# Substitutions in a minibinder against an Acidiferrobacter carboxylesterase

The target is a carboxylesterase from Acidiferrobacter.

Target sequence: MSFFEQPALQYVTGPHPHYAFIWLHGLGADGHDFAGFVETFAGATGKAMRFIFPHAPVQTVTLNGGARIPAWFDLYGTRPEDPQDEAGIQRASQALTDLIGEQAGHGIPAERVILGGFSQGGAVALYTALTGPRHLAACIGLSTYLPLAHRFAEGLPRINDGIPVFLGHGTDDLMVPYAFALKTHALLGAHGIAAELHTYPIGHDINDTEIGDLRAFLARALTHCDLADRR

Starting binder sequence: MEIDLRDTSLRVDEDGVIIRVDDRTLTVPADLRDVFRGAKIERAVISTPDSVDVFARRDDGSVVFVKFRKEGGRYRFVFLLLFEER

Predicted starting complex, target first:
């Protein structure tokens, strides 16, 4: 029943955090991989924040010869037209949806949750934010793509079409080709979702320029949320 | 920055796998040696000043992607993904 095999890493930057920032790591990593984001983004909003870095469960990954590594879902191929692990993506997404809901117990409703991730974790984050049942503050996908695009295109009910979305991608990415970011951005635009697409002259990675753009994005997104918020 | 293949090399021997990209030496753990059997580099990217991505094709047509990151002056293996290209 528990998707997460261990508790997430969690940090707060002050008493009574106003926002939650949930960040999903990439394939083969764990929640420690992005723990430095606590320092990187704590000042972006001027508000105390709760940072949450869940650990992907160890599971069999078909592509790596069936090796058991931390993964959000299984991989059968690397191209957009290759089959995707729909059940695995949906299980990860449900677990993430539950984690978002749990923040209410810490005084943070879903509307003050920022959801993001890198690579495979970004795919789950995008899917959850853009097709899921909880209205969020913002969504971030780095070096990633929208999985199960056919389900999105089939007109699933959506409640997050108006939230800020940041897509960041390296033009030299050999793992997740830049074309995937373009395809995701175009698909969202065709459905009325105005995601920001930011590109950088890097590979499957994050550079300082991208971090700076993310800080600026968070400042814009959370300032509007703050002005509308009534506690 | 993508690197000209003439400035790359890959060698598999008894001691492991040594990959060179431009002026950088990248070492794969010895227990992963067989993954690189017959592999030839097809693309290599210096992603940031401290990270290198390599895309190599194996004799059977499958591909290995491997990432290295510089820590303490040396490039360390981070992960690989082995897959078949259709």
């Amino acid at each position: 029943m528990s998707f997460f095999e261990q508790p997430a890493l969690q940090y707060v930057t002050g008493p009574h955090p106003h926002y939650a920032f949930i960040w999903l790591h990439g394939l083969g990593a764990d929640g420690h991989d992005f723990a430095g984001f606590v320092e990187t983004f704590a000042g972006a909003t001027g508000k105390a924040m709760r940072f949450i870095f869940p650990h992907a469960p160890v599971q069999t990954v078909t592509l790596n010869g069936g090796a058991r590594i931390p993964a959000w879902f299984d991989l059968y191929g690397t191209r957009p037209e290759d089959p995707q692990d729909e059940a695995g993506i949906q299980r990860a997404s449900q677990a993430l949806t539950d984690l978002i809901g749990e923040q209410a117990g810490h005084g943070i409703p879903a509307e003050r949750v920022i959801l993001g991730g890198f690579s495979q974790g970004g795919a789950v984050a995008l899917y959850t934010a853009l097709t899921g049942p909880r209205h969020l503050a913002a969504c971030i996908g780095l070096s990633t793509y929208l999985p199960l695009a056919h389900r999105f295109a089939e007109g699933l009910p959506r409640i997050n079409d108006g939230i800020p979305v940041f897509l960041g991608h390296g033009t030299d990415d050999l793992m997740v080709p830049y074309a995937f970011a373009l395809k995701t951005h175009a698909l969202l635009g065709a459905h009325g979702i105005a995601a920001e697409l930011h590109t950088y002259p890097i590979g499957h990675d994050i550079n300082d320029t991208e971090i700076g753009d993310l800080r600026a994005f968070l400042a814009r997104a959370l300032t509007h949320c703050d002005l509308a918020d009534r506690r | 920055m993508e690197i000209d293949l003439r400035d790359t090399s890959l060698r598999v021997d008894e001691d492991g796998v040594i990959i060179r990209v431009d002026d950088r030496t990248l070492t794969v753990p010895a227990d992963l040696r067989d993954v690189f059997r017959g592999a030839k580099i097809e693309r290599a990217v210096i992603s940031t000043p401290d990270s290198v991505d390599v895309f190599a094709r194996r004799d059977d047509g499958s591909v290995v992607f491997v990432k290295f990151r510089k820590e303490g002056g040396r490039y360390r293996f981070v992960f690989l993904l082995l897959f078949e290209e259709r």

All structures and binding changes here are computed predictions, not measurements.

## S47A + D59P + L82V

The binder's S47 hydrogen-bonds to the backbone of target G203, its L82 backbone bonds to target N64, and its D59 has no stable contact. Computed binding drops sharply, so the start remains the running best. The variant cannot be placed reliably on the target, which leaves the cause open.

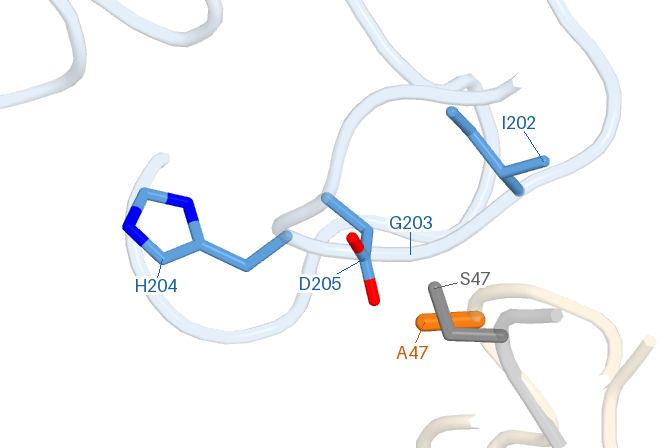
S47A overlaid on the earlier pose near target I202 to D205, with the old side chain gray, the new one orange and target residues blue. Dashes in these pictures mark polar contacts in a single prediction; the description keeps to bonds found in a majority of the models.

## L32R + Y75F

Neither L32, in a binder loop, nor Y75, on strand 7, touches the target consistently. This design scores far above the start and becomes the running best. R32 hydrogen-bonds to both the backbone and side chain of target N64, and binder R69 gains a salt bridge to target D33. F75 makes no contact, so the long, hydrogen-donating R32 is the likelier contributor, though it is not tested alone.

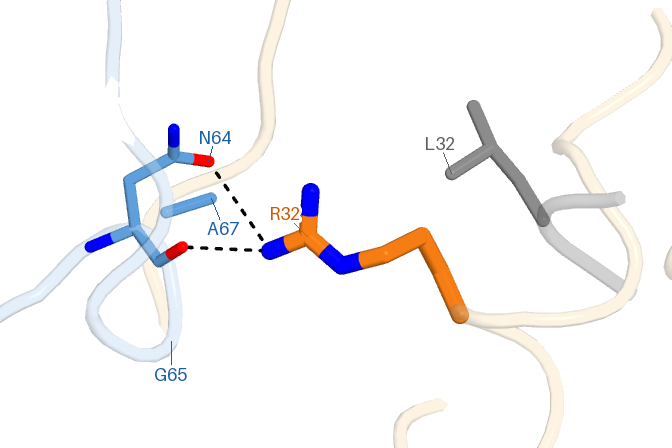
L32R beside target N64, G65 and A67.

## R32E + F65Y + E84V

In the binder, R32 holds target N64, F65 rests against target L174 and M175, and E84 has no partner. The substitutions are predicted to impair binding severely and are dropped. Y65 keeps the same neighbors and V84 stays free, but E32 releases N64. A plausible cause is that glutamate cannot donate hydrogen bonds as arginine does.

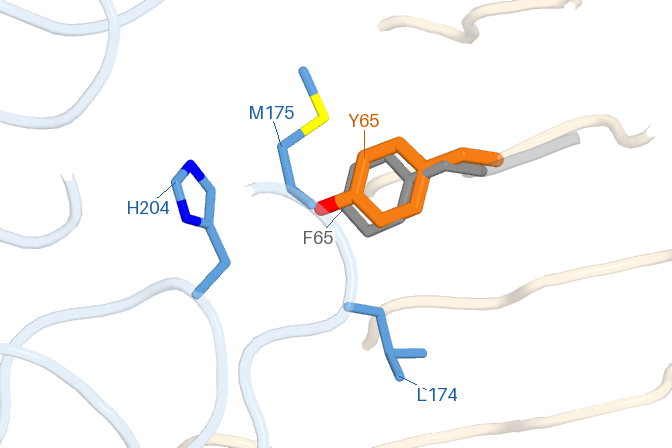
F65Y with target L174, M175 and H204.

## L81Y + L82V

Binder L81 sits among the hydrophobic target residues L27, L63, L75 and M175, while binder L82 pairs its backbone with that of L63. The design scores far below the running best and is discarded. No dependable bound arrangement emerges. Tyrosine may be too large or polar for this patch, but L82V appears in both unplaced variants and is also suspect.

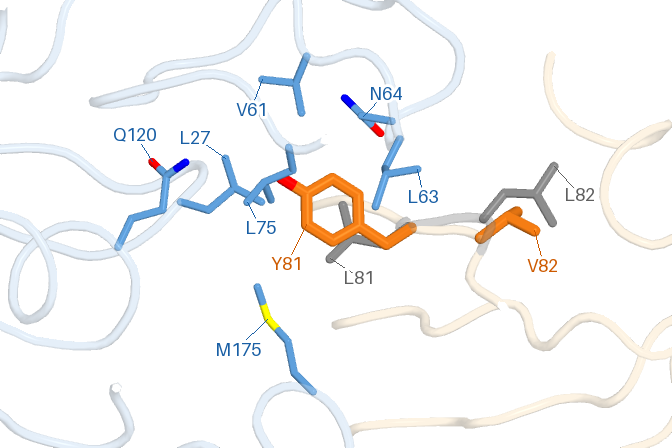
L81Y + L82V overlaid on the earlier pose near target L27, L63, N64, L75 and M175.

## V45N + F55W

Binder V45, on strand 4, contacts target D172 and L174; F55, on the next binder strand, also meets L174. Computed binding goes down steeply, and neither change is kept. W55 still reaches L174, whereas N45 only grazes target D172 and G203. A polar amide probably covers leucine poorly, although the bulk of tryptophan may also matter.

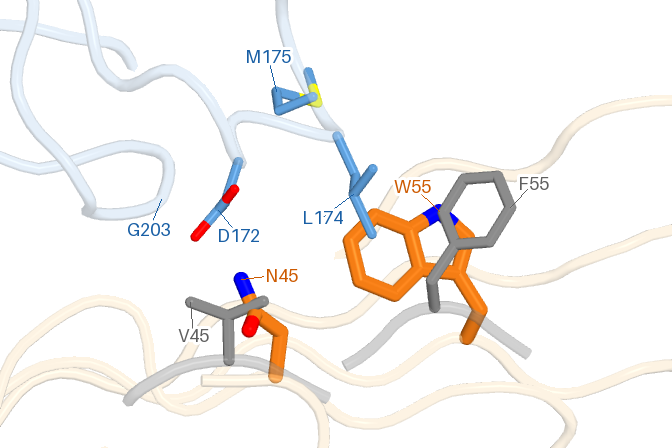
V45N + F55W near target D172, L174, M175 and G203.

## V78A + F79L

On binder strand 7, V78 brushes target G28 and F79 lies against target L27 and M175. The pair scores below the running best and is set aside. A78 loses its contact, L79 retains only L27, and binder R69 switches from target D33 to D205. The smaller side chains seem to bury less hydrophobic surface.

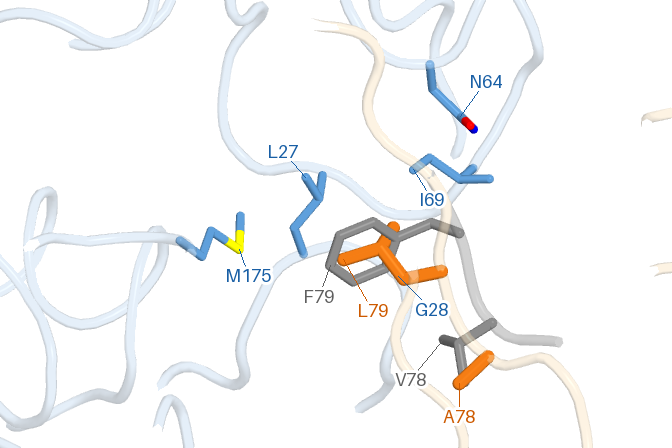
V78A + F79L near target L27, G28, I69 and M175.

## I3V + R32V + F77L

Of these binder residues, only R32 engages the target, through N64. Computed binding goes down, leaving the running best unchanged. None of the replacements makes a lasting contact, and binder T48 loses its hydrogen bond to target D205, although binder K67 and R69 gain salt bridges there. The result again suggests that the R32 bonds are valuable.

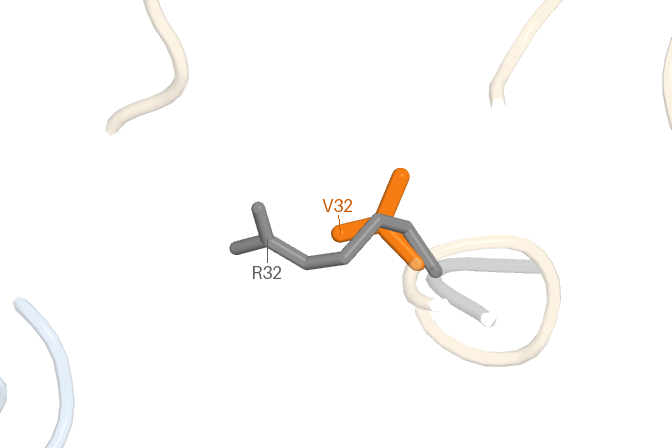
R32V with the old binder overlaid on the new pose and no target residue near enough to draw.

## F83W

Binder F83, on strand 7, lies against target L63 and T78. Tryptophan is predicted to improve binding and joins the running best. W83 keeps both contacts and adds a hydrogen bond to T78, while binder R69 loses its bridge to target D33. The indole likely suits this mixed surface because it offers an NH donor as well as an aromatic face.

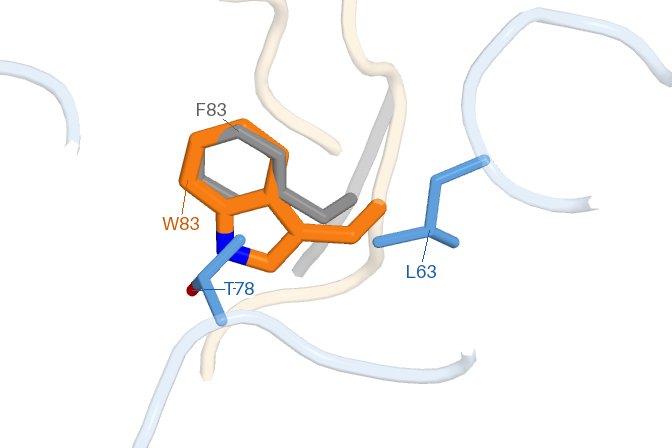
F83W against target L63 and T78.

## D13E + S47A + F55L

Binder D13 has no target partner. Binder S47 touches target I202 and D205 and bonds to the G203 backbone, while binder F55 covers target L174. Computed binding goes up, and all three substitutions are carried forward.

A47 settles against G203 and forms a backbone-to-backbone hydrogen bond with it; E13 stays free and L55 only skims L174. Removing the serine hydroxyl may let the two main chains approach, though the gain cannot be assigned to alanine alone. Evidently S47A, also present in the first design, is tolerable in this setting.

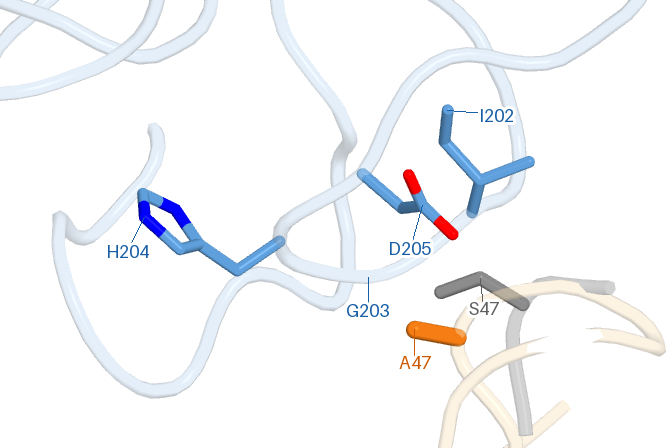
S47A beside target I202, G203, H204 and D205.

## A47S + D53T + L80E

In the binder, A47 pairs with target G203, D53 bonds to the target H204 backbone, and L80 lightly touches target L63 and N64. The design scores far below the running best and is not kept. S47 trades the main-chain pairing for its earlier G203 bond, T53 loses the H204 bond, E80 remains marginal, and binder T48 leaves target D205. Threonine may lack the reach to replace the aspartate carboxylate.

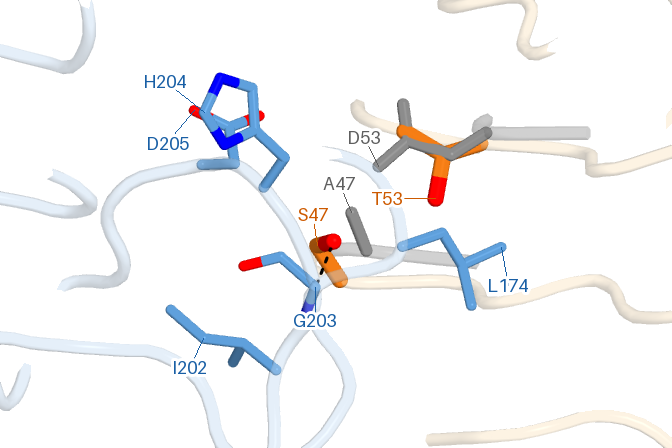
A47S + D53T near target L174 and I202 to D205.

## A47I

The small binder residue A47 lies directly against target G203. With isoleucine, computed binding falls sharply, so alanine stays. I47 contacts target D205 instead, and binder T48 and S51 both lose their hydrogen bonds to that aspartate. The branched side chain probably wedges strand 4 away from the target loop.

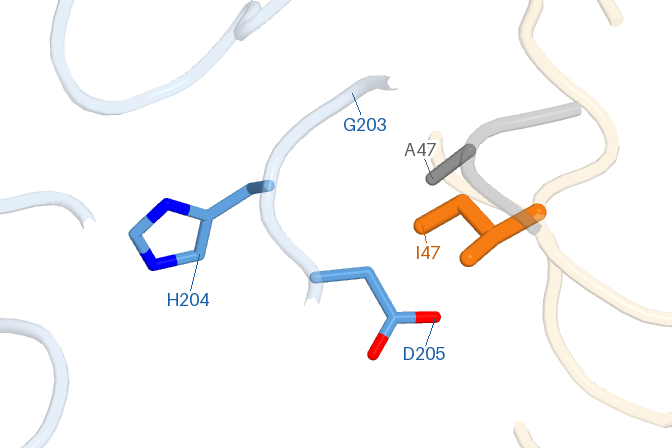
A47I beside target G203, H204 and D205.

## D53P

Binder D53, within strand 5, hydrogen-bonds to the backbone of target H204. Proline is predicted to impair binding greatly and is rejected. The variant has no reliable placement. Proline removes both the carboxylate and a backbone NH, so it could cost the contact, distort the sheet, or both.

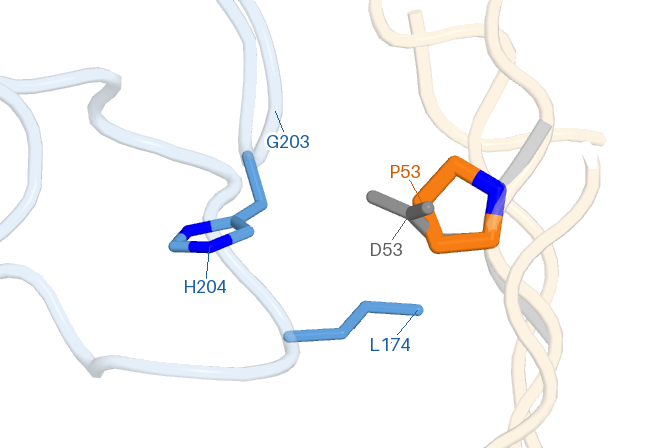
D53P near target L174, G203 and H204.

## R32L + A47S + T48S

Binder R32 bonds to target N64, and binder A47 to target G203; binder T48 touches target I202 and bonds to D205. This combination scores far below the running best and is dropped. L32 loses N64, S47 gives up the main-chain pairing, and S48 scarcely reaches D205. Weakening two separate anchors together would explain the size of the fall.

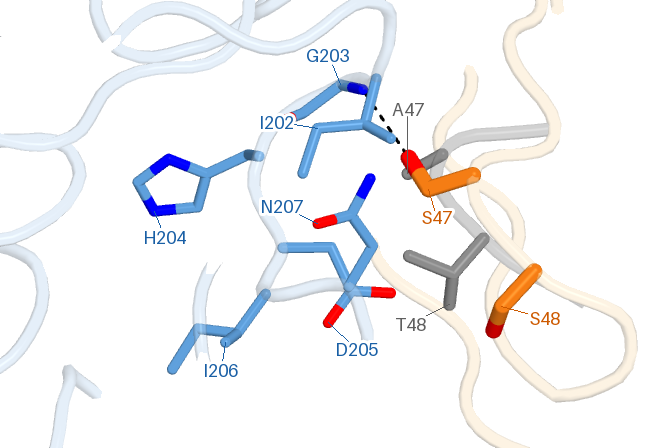
A47S + T48S along target I202 to N207.

## A47Y

Binder A47 again starts snug against target G203. Computed binding goes far down with tyrosine, and the running best stands. Y47 bonds to target D172 and touches P201 and I202, but the G203 pairing disappears, as does the bond from binder S51 to target D205. The new contacts apparently cannot make up for the close fit of a small residue.

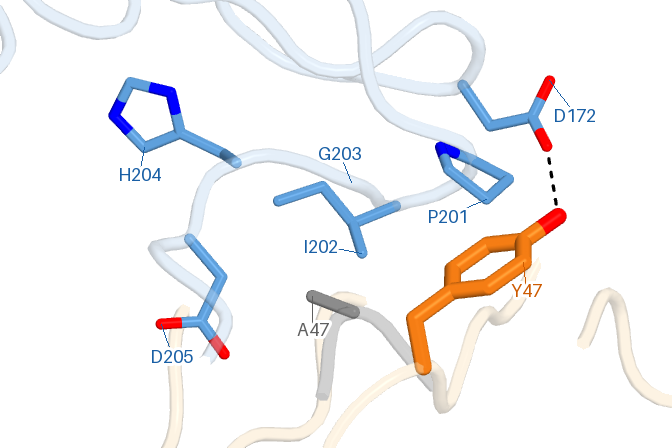
A47Y among target D172 and P201 to D205.

## A47S + E84R

Binder A47 pairs with target G203, while the binder loop residue E84 has no partner. Computed binding is essentially unchanged, and the design is not adopted. S47 bonds to the G203 backbone and touches target I202 and D205; R84 stays free. Serine thus seems acceptable, which points to its companion substitutions in the earlier large losses involving A47S.

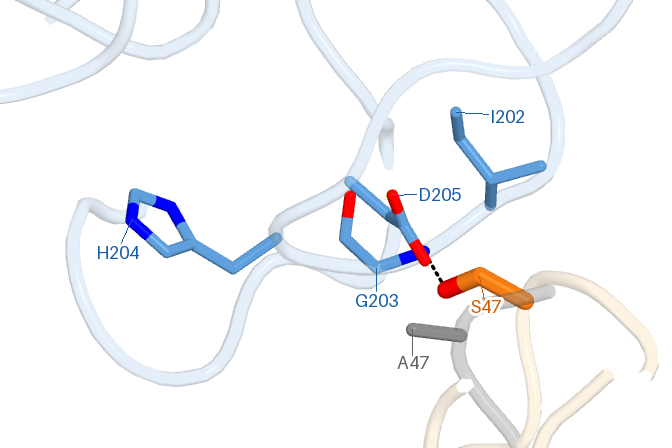
A47S beside target I202 to D205.

## F65T + V78I + L81I

Binder F65 covers target L174 and M175, binder V78 meets target G28, and binder L81 nestles among target L27, L63, N64, L75 and M175. The design scores about level with the running best, which is retained. T65 keeps only M175, I78 keeps G28, and I81 makes only glancing contacts. Binder D53 now touches L174 and M175, but the contacts do not clearly explain why the thinner packing costs so little.

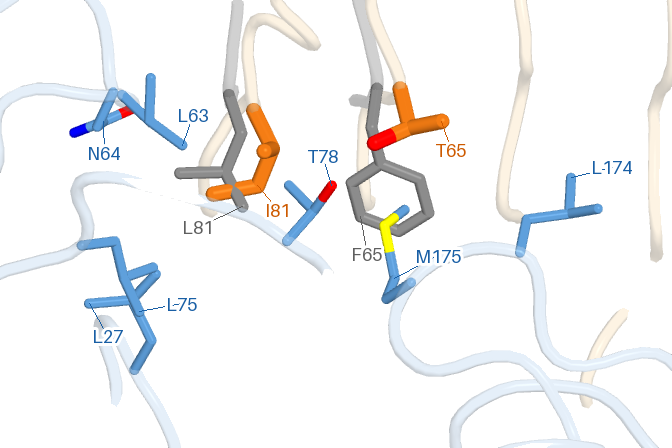
F65T + L81I near target L27, L63, L75, L174 and M175.

## R69T

Binder R69, on strand 6, now forms a salt bridge with target D205. Threonine leaves computed binding about the same and is not carried forward. T69 has no stable contact, so the bridge appears dispensable, consistent with its shifting partners in earlier designs.

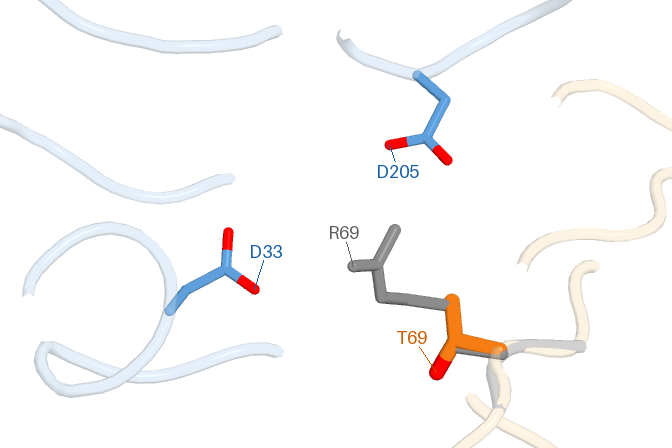
R69T with target D33 and D205.

## L32R + Y75F + F83W + D13E + S47A + F55L

The best design overall carries these six substitutions. It scores far above the start, and its interface is predicted with confidence.

Final binder sequence: MEIDLRDTSLRVEEDGVIIRVDDRTLTVPADRRDVFRGAKIERAVIATPDSVDVLARRDDGSVVFVKFRKEGGRFRFVFLLLWEER

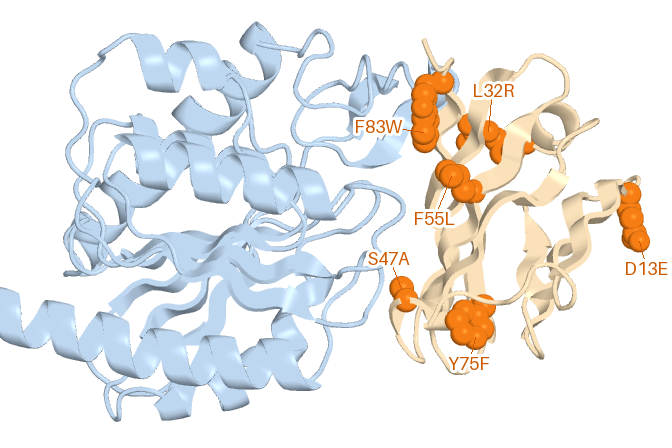
The final complex, with the target pale blue, the binder pale orange and side chains that differ from the start as orange spheres.

Along the target loop from I202 to D205, the predictions favor a close, hydrogen-bonded fit: a small residue at binder position 47, alanine or perhaps serine, supported by the polar binder residues T48, S51 and D53. Nearby, they favor keeping the binder's nonpolar V45 against target L174.

Around target L63 and N64, they favor arginine at binder position 32, hydrophobic side chains at 79 and 81, backbone pairing at 82, and tryptophan at 83 to bond with target T78. Binder positions 65 and 69 appear more forgiving.

The clearest things to avoid are bulk at binder position 47 and proline at 53. Designs that remove R32, make position 45 polar, shrink 78 and 79, or carry L81Y or L82V also lose computed binding, although that evidence comes only from combined substitutions.